A binder for this site on a DUF1285 domain-containing protein from Rhodospirillales faces a mixed chemical problem. A largely nonpolar helix lies among strands and loops that carry both acidic and basic groups. Covering nonpolar surface releases ordered water, but a charge covered along with it loses its hydration and usually needs a new partner.

Target sequence: MCAKSAQARPAADCGDLPFLIKRDGSWLYKGSPIARKPMICLFSTVLTRDEAGKYILETPAERGQIEVEDAPFLAVELEWNGSGREQVLCFRTNVDQCVTAGREHPIRISHDLLSCEPTPYLHIRDGKGRFPIEARINRATYYELVALAEPGIVNGRKVLGVWSQGVFFPLGDMPNCRDADCA

The starting design is a helical minibinder of 94 residues: MSLEEIKRRLEELLRRTENGEIGFQDLIEELASLLFAFAEQVGMTLEDVLEYLIKNDEEMKRVDAKDTDSDESMIEWMKALIRALIREIERRLQ

Folding the sequences together gives this model.
Amino acid sequence: MCAKSAQARPAADCGDLPFLIKRDGSWLYKGSPIARKPMICLFSTVLTRDEAGKYILETPAERGQIEVEDAPFLAVELEWNGSGREQVLCFRTNVDQCVTAGREHPIRISHDLLSCEPTPYLHIRDGKGRFPIEARINRATYYELVALAEPGIVNGRKVLGVWSQGVFFPLGDMPNCRDADCA
Amino acid sequence: MSLEEIKRRLEELLRRTENGEIGFQDLIEELASLLFAFAEQVGMTLEDVLEYLIKNDEEMKRVDAKDTDSDESMIEWMKALIRALIREIERRLQ
Repeated sequence: MCAKSAQARPAADCGDLPFLIKRDGSWLYKGSPIARKPMICLFSTVLTRDEAGKYILETPAERGQIEVEDAPFLAVELEWNGSGREQVLCFRTNVDQCVTAGREHPIRISHDLLSCEPTPYLHIRDGKGRFPIEARINRATYYELVALAEPGIVNGRKVLGVWSQGVFFPLGDMPNCRDADCA
Repeated sequence: MSLEEIKRRLEELLRRTENGEIGFQDLIEELASLLFAFAEQVGMTLEDVLEYLIKNDEEMKRVDAKDTDSDESMIEWMKALIRALIREIERRLQ
């Protein structure tokens, strides 16, 4: 049964909104930094992605596309309990989301084609459609993950990775893949 | 949602926040929902509402001028916003 309540008028589709989320996690409005973290936290609650993967701020009054340089959130703290397969990794983002890595919130590593440099991401939530909304794991937090890494086998290959909630997340192969470049 | 109902939910949210009965993430989500409902009711954008309150509510102005980035300062900022919204709704209902 489709019970549609009579609502106030739907959010206006304004096209672009003048927000930019920079790689470092800062938010700009009309080119100027938003200085107050609580305002950024409030705006973060209405961030989604459309069917084409575009980042959208959607409120009852307004809806529009924004620009995001990389990921819209930044994982800046890590806490963990347990060890081995019983380890649980909990991240805190720059907008105070707390997310436990596991099946529902996987860690994903992206590699730059030229440098082989890894960029780690954490799933925060799904947007509309099939595009995830992620946090980039900052460098300091990534080093903490590497310190927790254990050997594992994925598809017959020896890799280093971390356990969380019974899931093994590969962080990378052994550190010899770029000997010619790394001198 | 009417202004009266928004006010009632803001009062309950404030009480839970002051008594430590709500987590930080839940506070953010509930406050954002009520702020957007208020903005819809009064026909303003979220940013116009925030700018208006920061400019015209004395408590909100004082709290927003502080520069601390602690969890405590963020909770105080949010409590000030809740109270400013309640005061503004009272003004509009009268």

All structures and binding effects described here are inferred by computation, not observed in experiments. Each round edits the baseline, the best design so far, and is compared with it.

## Round 1: Position 47

Glu47→Met is predicted to bind far more tightly. In the binder's third helix, glutamate rests against target Tyr29. Methionine keeps that contact and also reaches target Ile34 and Phe43. A flexible, uncharged side chain probably suits this nonpolar cluster much better than a carboxylate, which is costly to remove from water. Met47 enters the baseline.

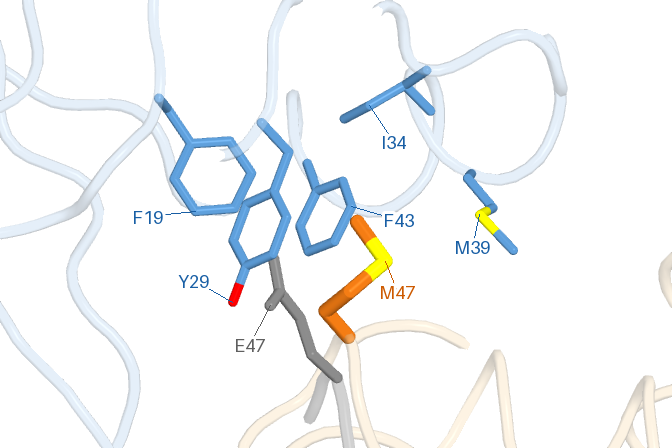
Glu47→Met, with the old side chain in gray, the new one in orange, and target Phe19, Tyr29, Ile34, Met39 and Phe43 in blue. Throughout, dashed lines are the polar contacts of just the one model drawn; the discussion ignores those that don't recur across predictions.

## Round 2: Position 39

Ala39→Arg is expected to hurt. The alanine, in the binder's second helix, has no lasting contact with the target, and arginine only grazes target Thr59, Ala61 and Glu62. No salt bridge forms with that glutamate, so the edit may bring bulk and charge to the rim without compensation. Alanine stays.

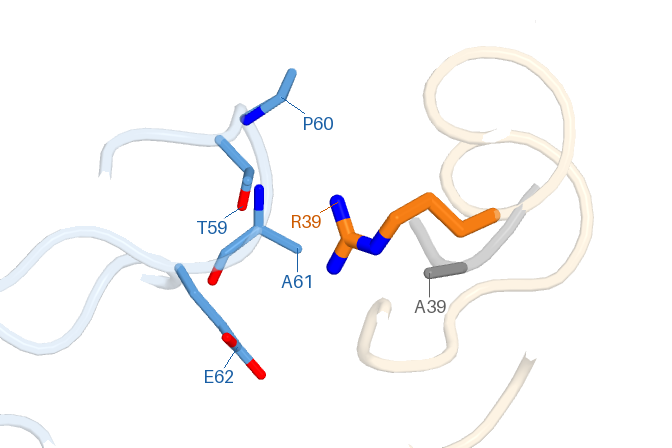
Ala39→Arg beside target Thr59, Pro60, Ala61 and Glu62.

## Round 3: Positions 47 and 77

For Met47→Leu + Trp77→Val, the predicted effect is strongly negative. Leucine retains target Tyr29 and Phe43 while trading Ile34 for Met39. In the binder's fifth helix, tryptophan spans target Pro38, Met39 and Leu42, whereas valine reaches only Pro38. Losing this broad nonpolar cover is a plausible cause, although the pair does not isolate it. Neither edit is kept.

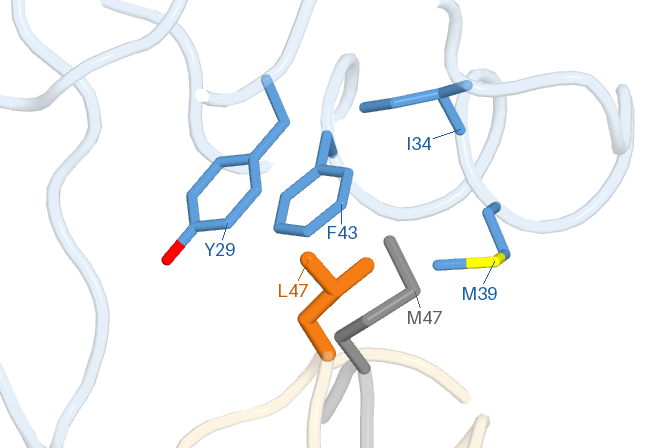
Met47→Leu among target Tyr29, Ile34, Met39 and Phe43.

## Round 4: Position 32

Ala32→Pro leaves predicted binding about the same. Either residue sits against target Leu42 and Thr45, and contacts elsewhere are both gained and lost. Proline usually strains a helix, but its compact ring appears to fit here in the second helix. The baseline retains alanine.

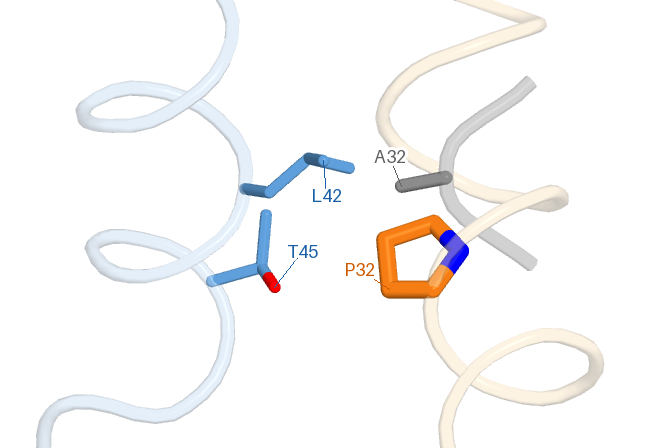
Ala32→Pro facing target Leu42 and Thr45.

## Round 5: Positions 28 and 40

Ile28→Val + Glu40→Ala is computed to be favorable. Both positions lie in the second helix and keep their partners: target Cys41 and Leu42 for residue 28, and target Ala61 for residue 40. The contacts therefore do not explain the gain. Removing an acid near target Glu62 might contribute, but neither edit can be credited alone. Both are carried forward.

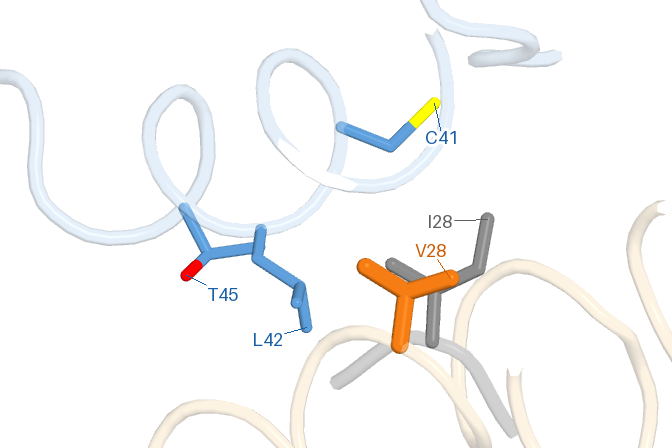
Ile28→Val with target Cys41, Leu42 and Thr45.

## Round 6: Position 71

The predicted effect of Asp71→Gln is neutral. This fifth-helix residue gives up a salt bridge with target Arg92 and makes a hydrogen bond to target Asp96. With opposite target charges nearby, one polar interaction may simply substitute for the other. Asp71 remains.

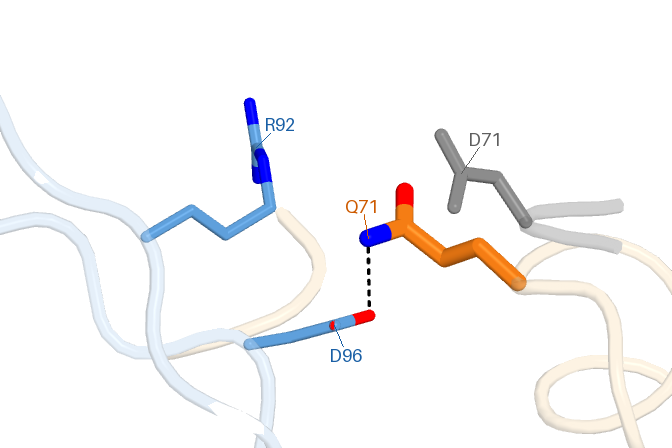
Asp71→Gln near target Arg92 and Asp96.

## Round 7: Position 46

With Leu46→Thr, the design is predicted to bind better. At the start of the third helix, threonine preserves the contact with target Phe43 and adds a backbone hydrogen bond to target Glu62. Binder Ala32 also gains contact with target Leu42, and binder Phe36 with target Phe43. Since the new bond involves the backbone, the smaller side chain may act by letting the helices settle closer to the target. Thr46 joins the baseline.

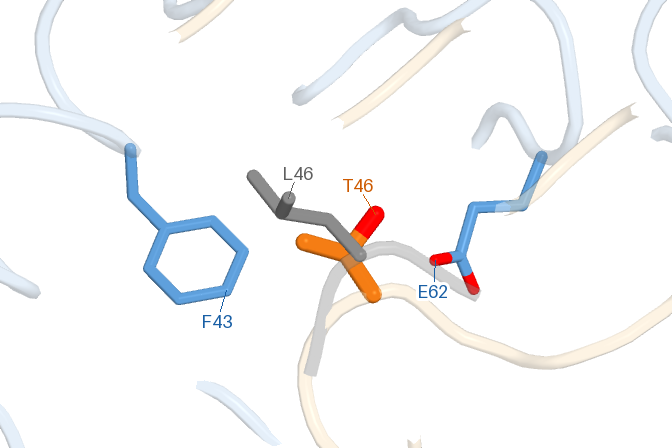
Leu46→Thr alongside target Phe43 and Glu62.

## Round 8: Position 64

Asp64→Ser is expected to make little difference. In the fourth helix, aspartate forms a salt bridge with target Arg36. Serine stays against that arginine and makes a backbone hydrogen bond to it instead. The charge pair seems dispensable, as those exposed to water often are. The edit is set aside.

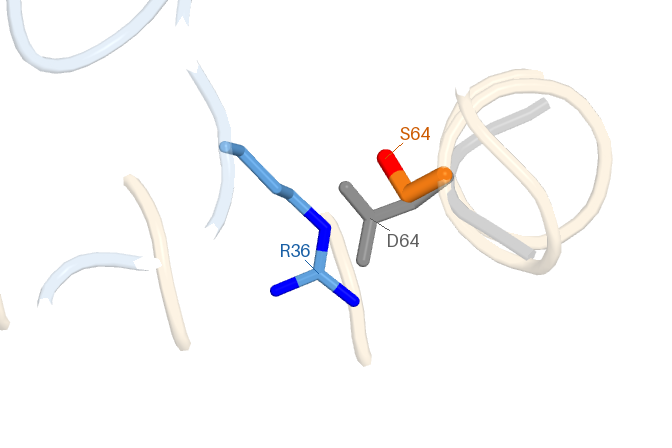
Asp64→Ser next to target Arg36.

## Round 9: Positions 54 and 64

Ile54→Glu + Asp64→Glu is computed to be neutral. Residue 54, in the third helix, leaves target Arg36 and only brushes target Met39. Glu64 maintains the salt bridge to Arg36, and both it and binder Lys66 gain backbone hydrogen bonds to that residue. These gains may be offset as binder Met47 loses target Ile34 and binder Met78 loses target Leu42. The baseline stands.

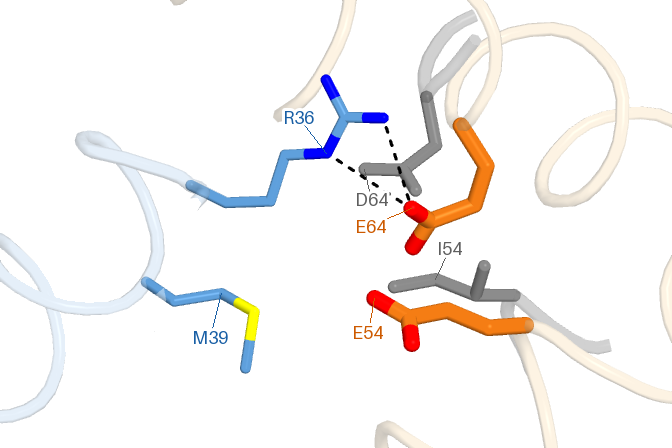
Ile54→Glu + Asp64→Glu with target Arg36 and Met39.

## Round 10: Position 41

Gln41→Glu has no appreciable effect on predicted binding. Neither side chain engages the target steadily from this second-helix position, so the added charge probably remains in water. A new contact between binder Glu29 and target Thr45 brings no evident benefit, and glutamine is retained.

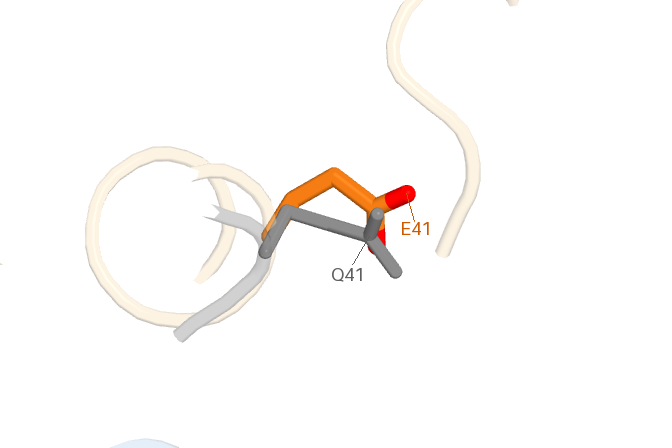
Gln41→Glu, with no target residue close enough to be drawn.

## Round 11: Positions 45 and 68

The variant Thr45→Pro + Thr68→Asp is predicted to bind about as well as the baseline. Both edits fall in binder loops. Residue 45 is peripheral in either form, while residue 68 gives up target Pro38 for a glancing contact with target Arg36. Binder Asp67 and Asp69 gain salt bridges to that arginine, but binder Ile54 and Asp64 lose their packing against it. The extra charge pairs yield no net predicted advantage, and neither edit is adopted.

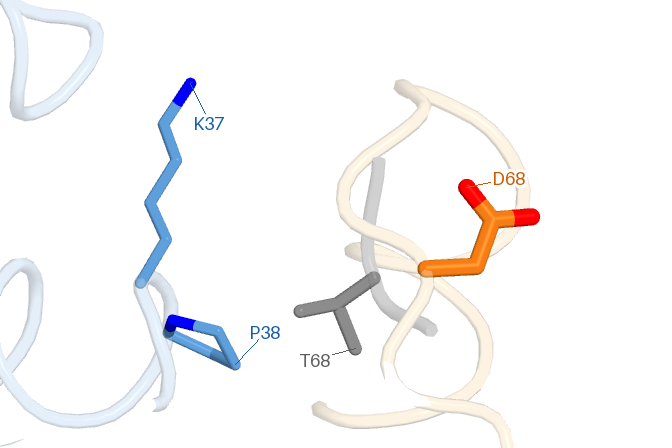
Thr68→Asp near target Lys37 and Pro38.

## Round 12: Positions 32 and 68

Ala32→Ile + Thr68→Ile is predicted to bind far more weakly. Residue 68 still meets target Pro38. Residue 32 keeps target Leu42 but leaves Thr45 for Phe43, Val46 and Thr59, and the binder shifts on the target. Binder Phe24 and Gln25 lose target Asp96, binder Val28 loses target Cys41, and all three move onto target Thr45.

Isoleucine may be too bulky for a space that accepts alanine or proline, so that its new contacts come at the expense of the whole helix's placement. A contribution from Ile68 cannot be excluded. Both edits are dropped.

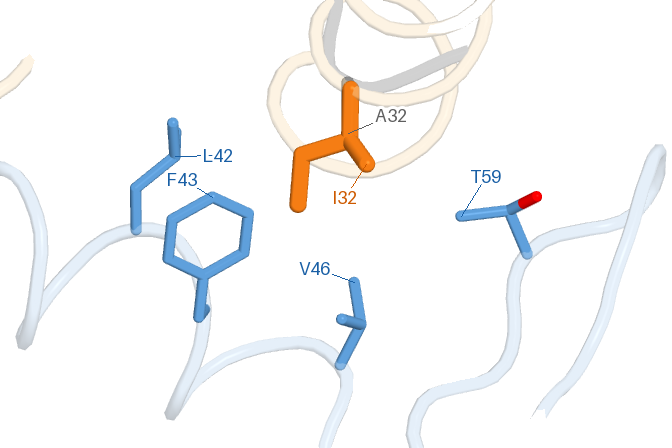
Ala32→Ile, with the old binder laid onto the new pose, beside target Leu42, Phe43, Val46 and Thr59.

## Round 13: Positions 47 and 64

Met47→Leu + Asp64→Asn is expected neither to help nor to hurt. Leucine holds target Tyr29 and Phe43 but loses Ile34. Asparagine replaces the salt bridge to target Arg36 with hydrogen bonds, as the adjoining binder loop rearranges its contacts. Leucine's acceptability here points to Val77 as the likelier liability in round 3, although the backgrounds differ. The baseline is unchanged.

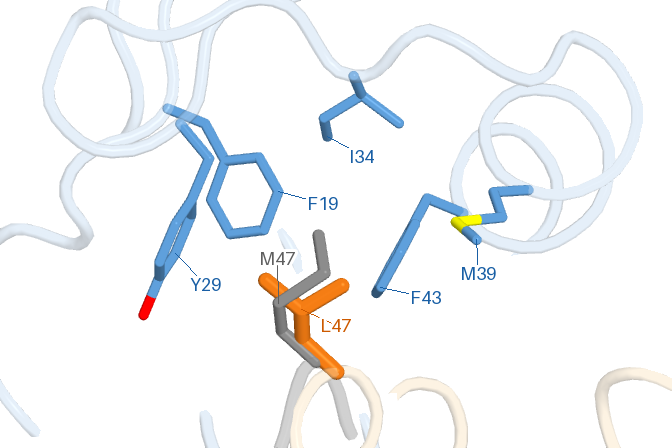
Met47→Leu among target Phe19, Tyr29, Ile34, Met39 and Phe43.

## Round 14: Positions 54 and 77

With Ile54→Glu + Trp77→Tyr, predicted binding holds roughly level. This time Glu54 stays against target Arg36, forms a salt bridge with it and reaches target Met39. Tyrosine keeps target Pro38 and Met39 while exchanging Leu42 for Arg36. Another aromatic ring may preserve cover that valine cannot, though Glu54 could be compensating for a loss. Neither edit is carried forward.

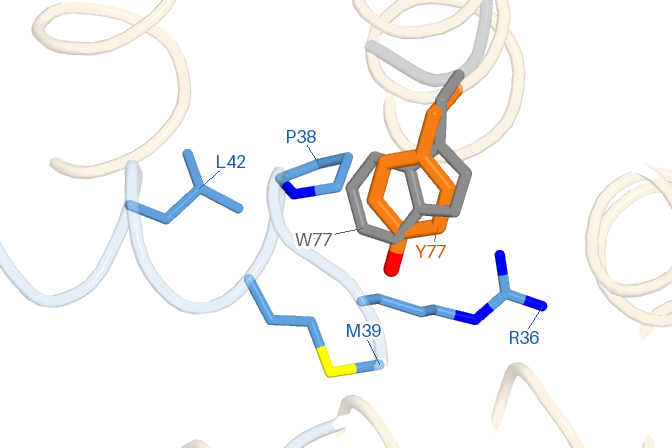
Trp77→Tyr with target Arg36, Pro38, Met39 and Leu42.

## Round 15: Positions 29 and 78

For Glu29→Leu + Met78→Trp, the computed effect is negligible. In the second helix, leucine settles against target Thr45, which glutamate only skims. In the fifth, tryptophan retains target Pro38 and Leu42, adds Cys41 and donates a hydrogen bond to the Pro38 backbone. Binder Met47 gains target Phe19, but binder Trp77 loses target Leu42. The contacts do not clearly explain why this fuller interface fares no better, and the edits are not kept.

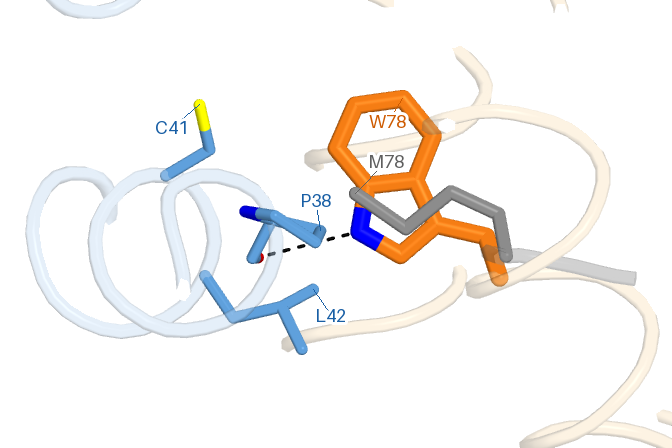
Met78→Trp against target Pro38, Cys41 and Leu42.

## What the target favors

The best design is the baseline set in round 7. It carries Ile28→Val + Glu40→Ala + Leu46→Thr + Glu47→Met, has a confidently modelled interface and is predicted to bind far better than the start.

Final sequence: MSLEEIKRRLEELLRRTENGEIGFQDLVEELASLLFAFAAQVGMTTMDVLEYLIKNDEEMKRVDAKDTDSDESMIEWMKALIRALIREIERRLQ

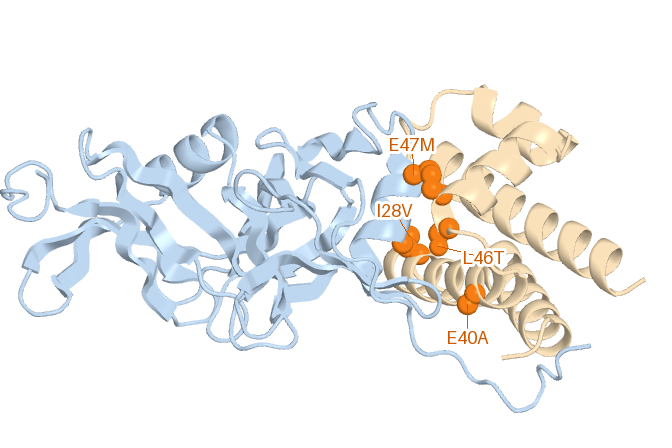
The final complex, with the target in pale blue, the binder in pale orange and the side chains that differ from the start as orange spheres.

The predictions favor nonpolar cover over the target helix from Pro38 to Val46 and the cluster beside it. Binder position 47 does best with a hydrophobic side chain such as methionine against target Tyr29, Ile34 and Phe43. Position 77 appears to need a broad aromatic ring over target Pro38 and Met39. Binder Leu31, Phe36, Leu50, Met74 and Met78 complete this face, though none is tested alone.

Elsewhere, the predictions favor compact binder residues: threonine at 46, with its backbone hydrogen bond to target Glu62, a small side chain at 32, and valine at 28 together with alanine at 40. Around target Arg36 and Asp96 they accept several polar arrangements, and extra salt bridges offer no clear gain. They weigh against glutamate at binder position 47 and arginine at 39 and, on the less certain evidence of paired edits, against branched bulk at 32 and a small side chain at 77.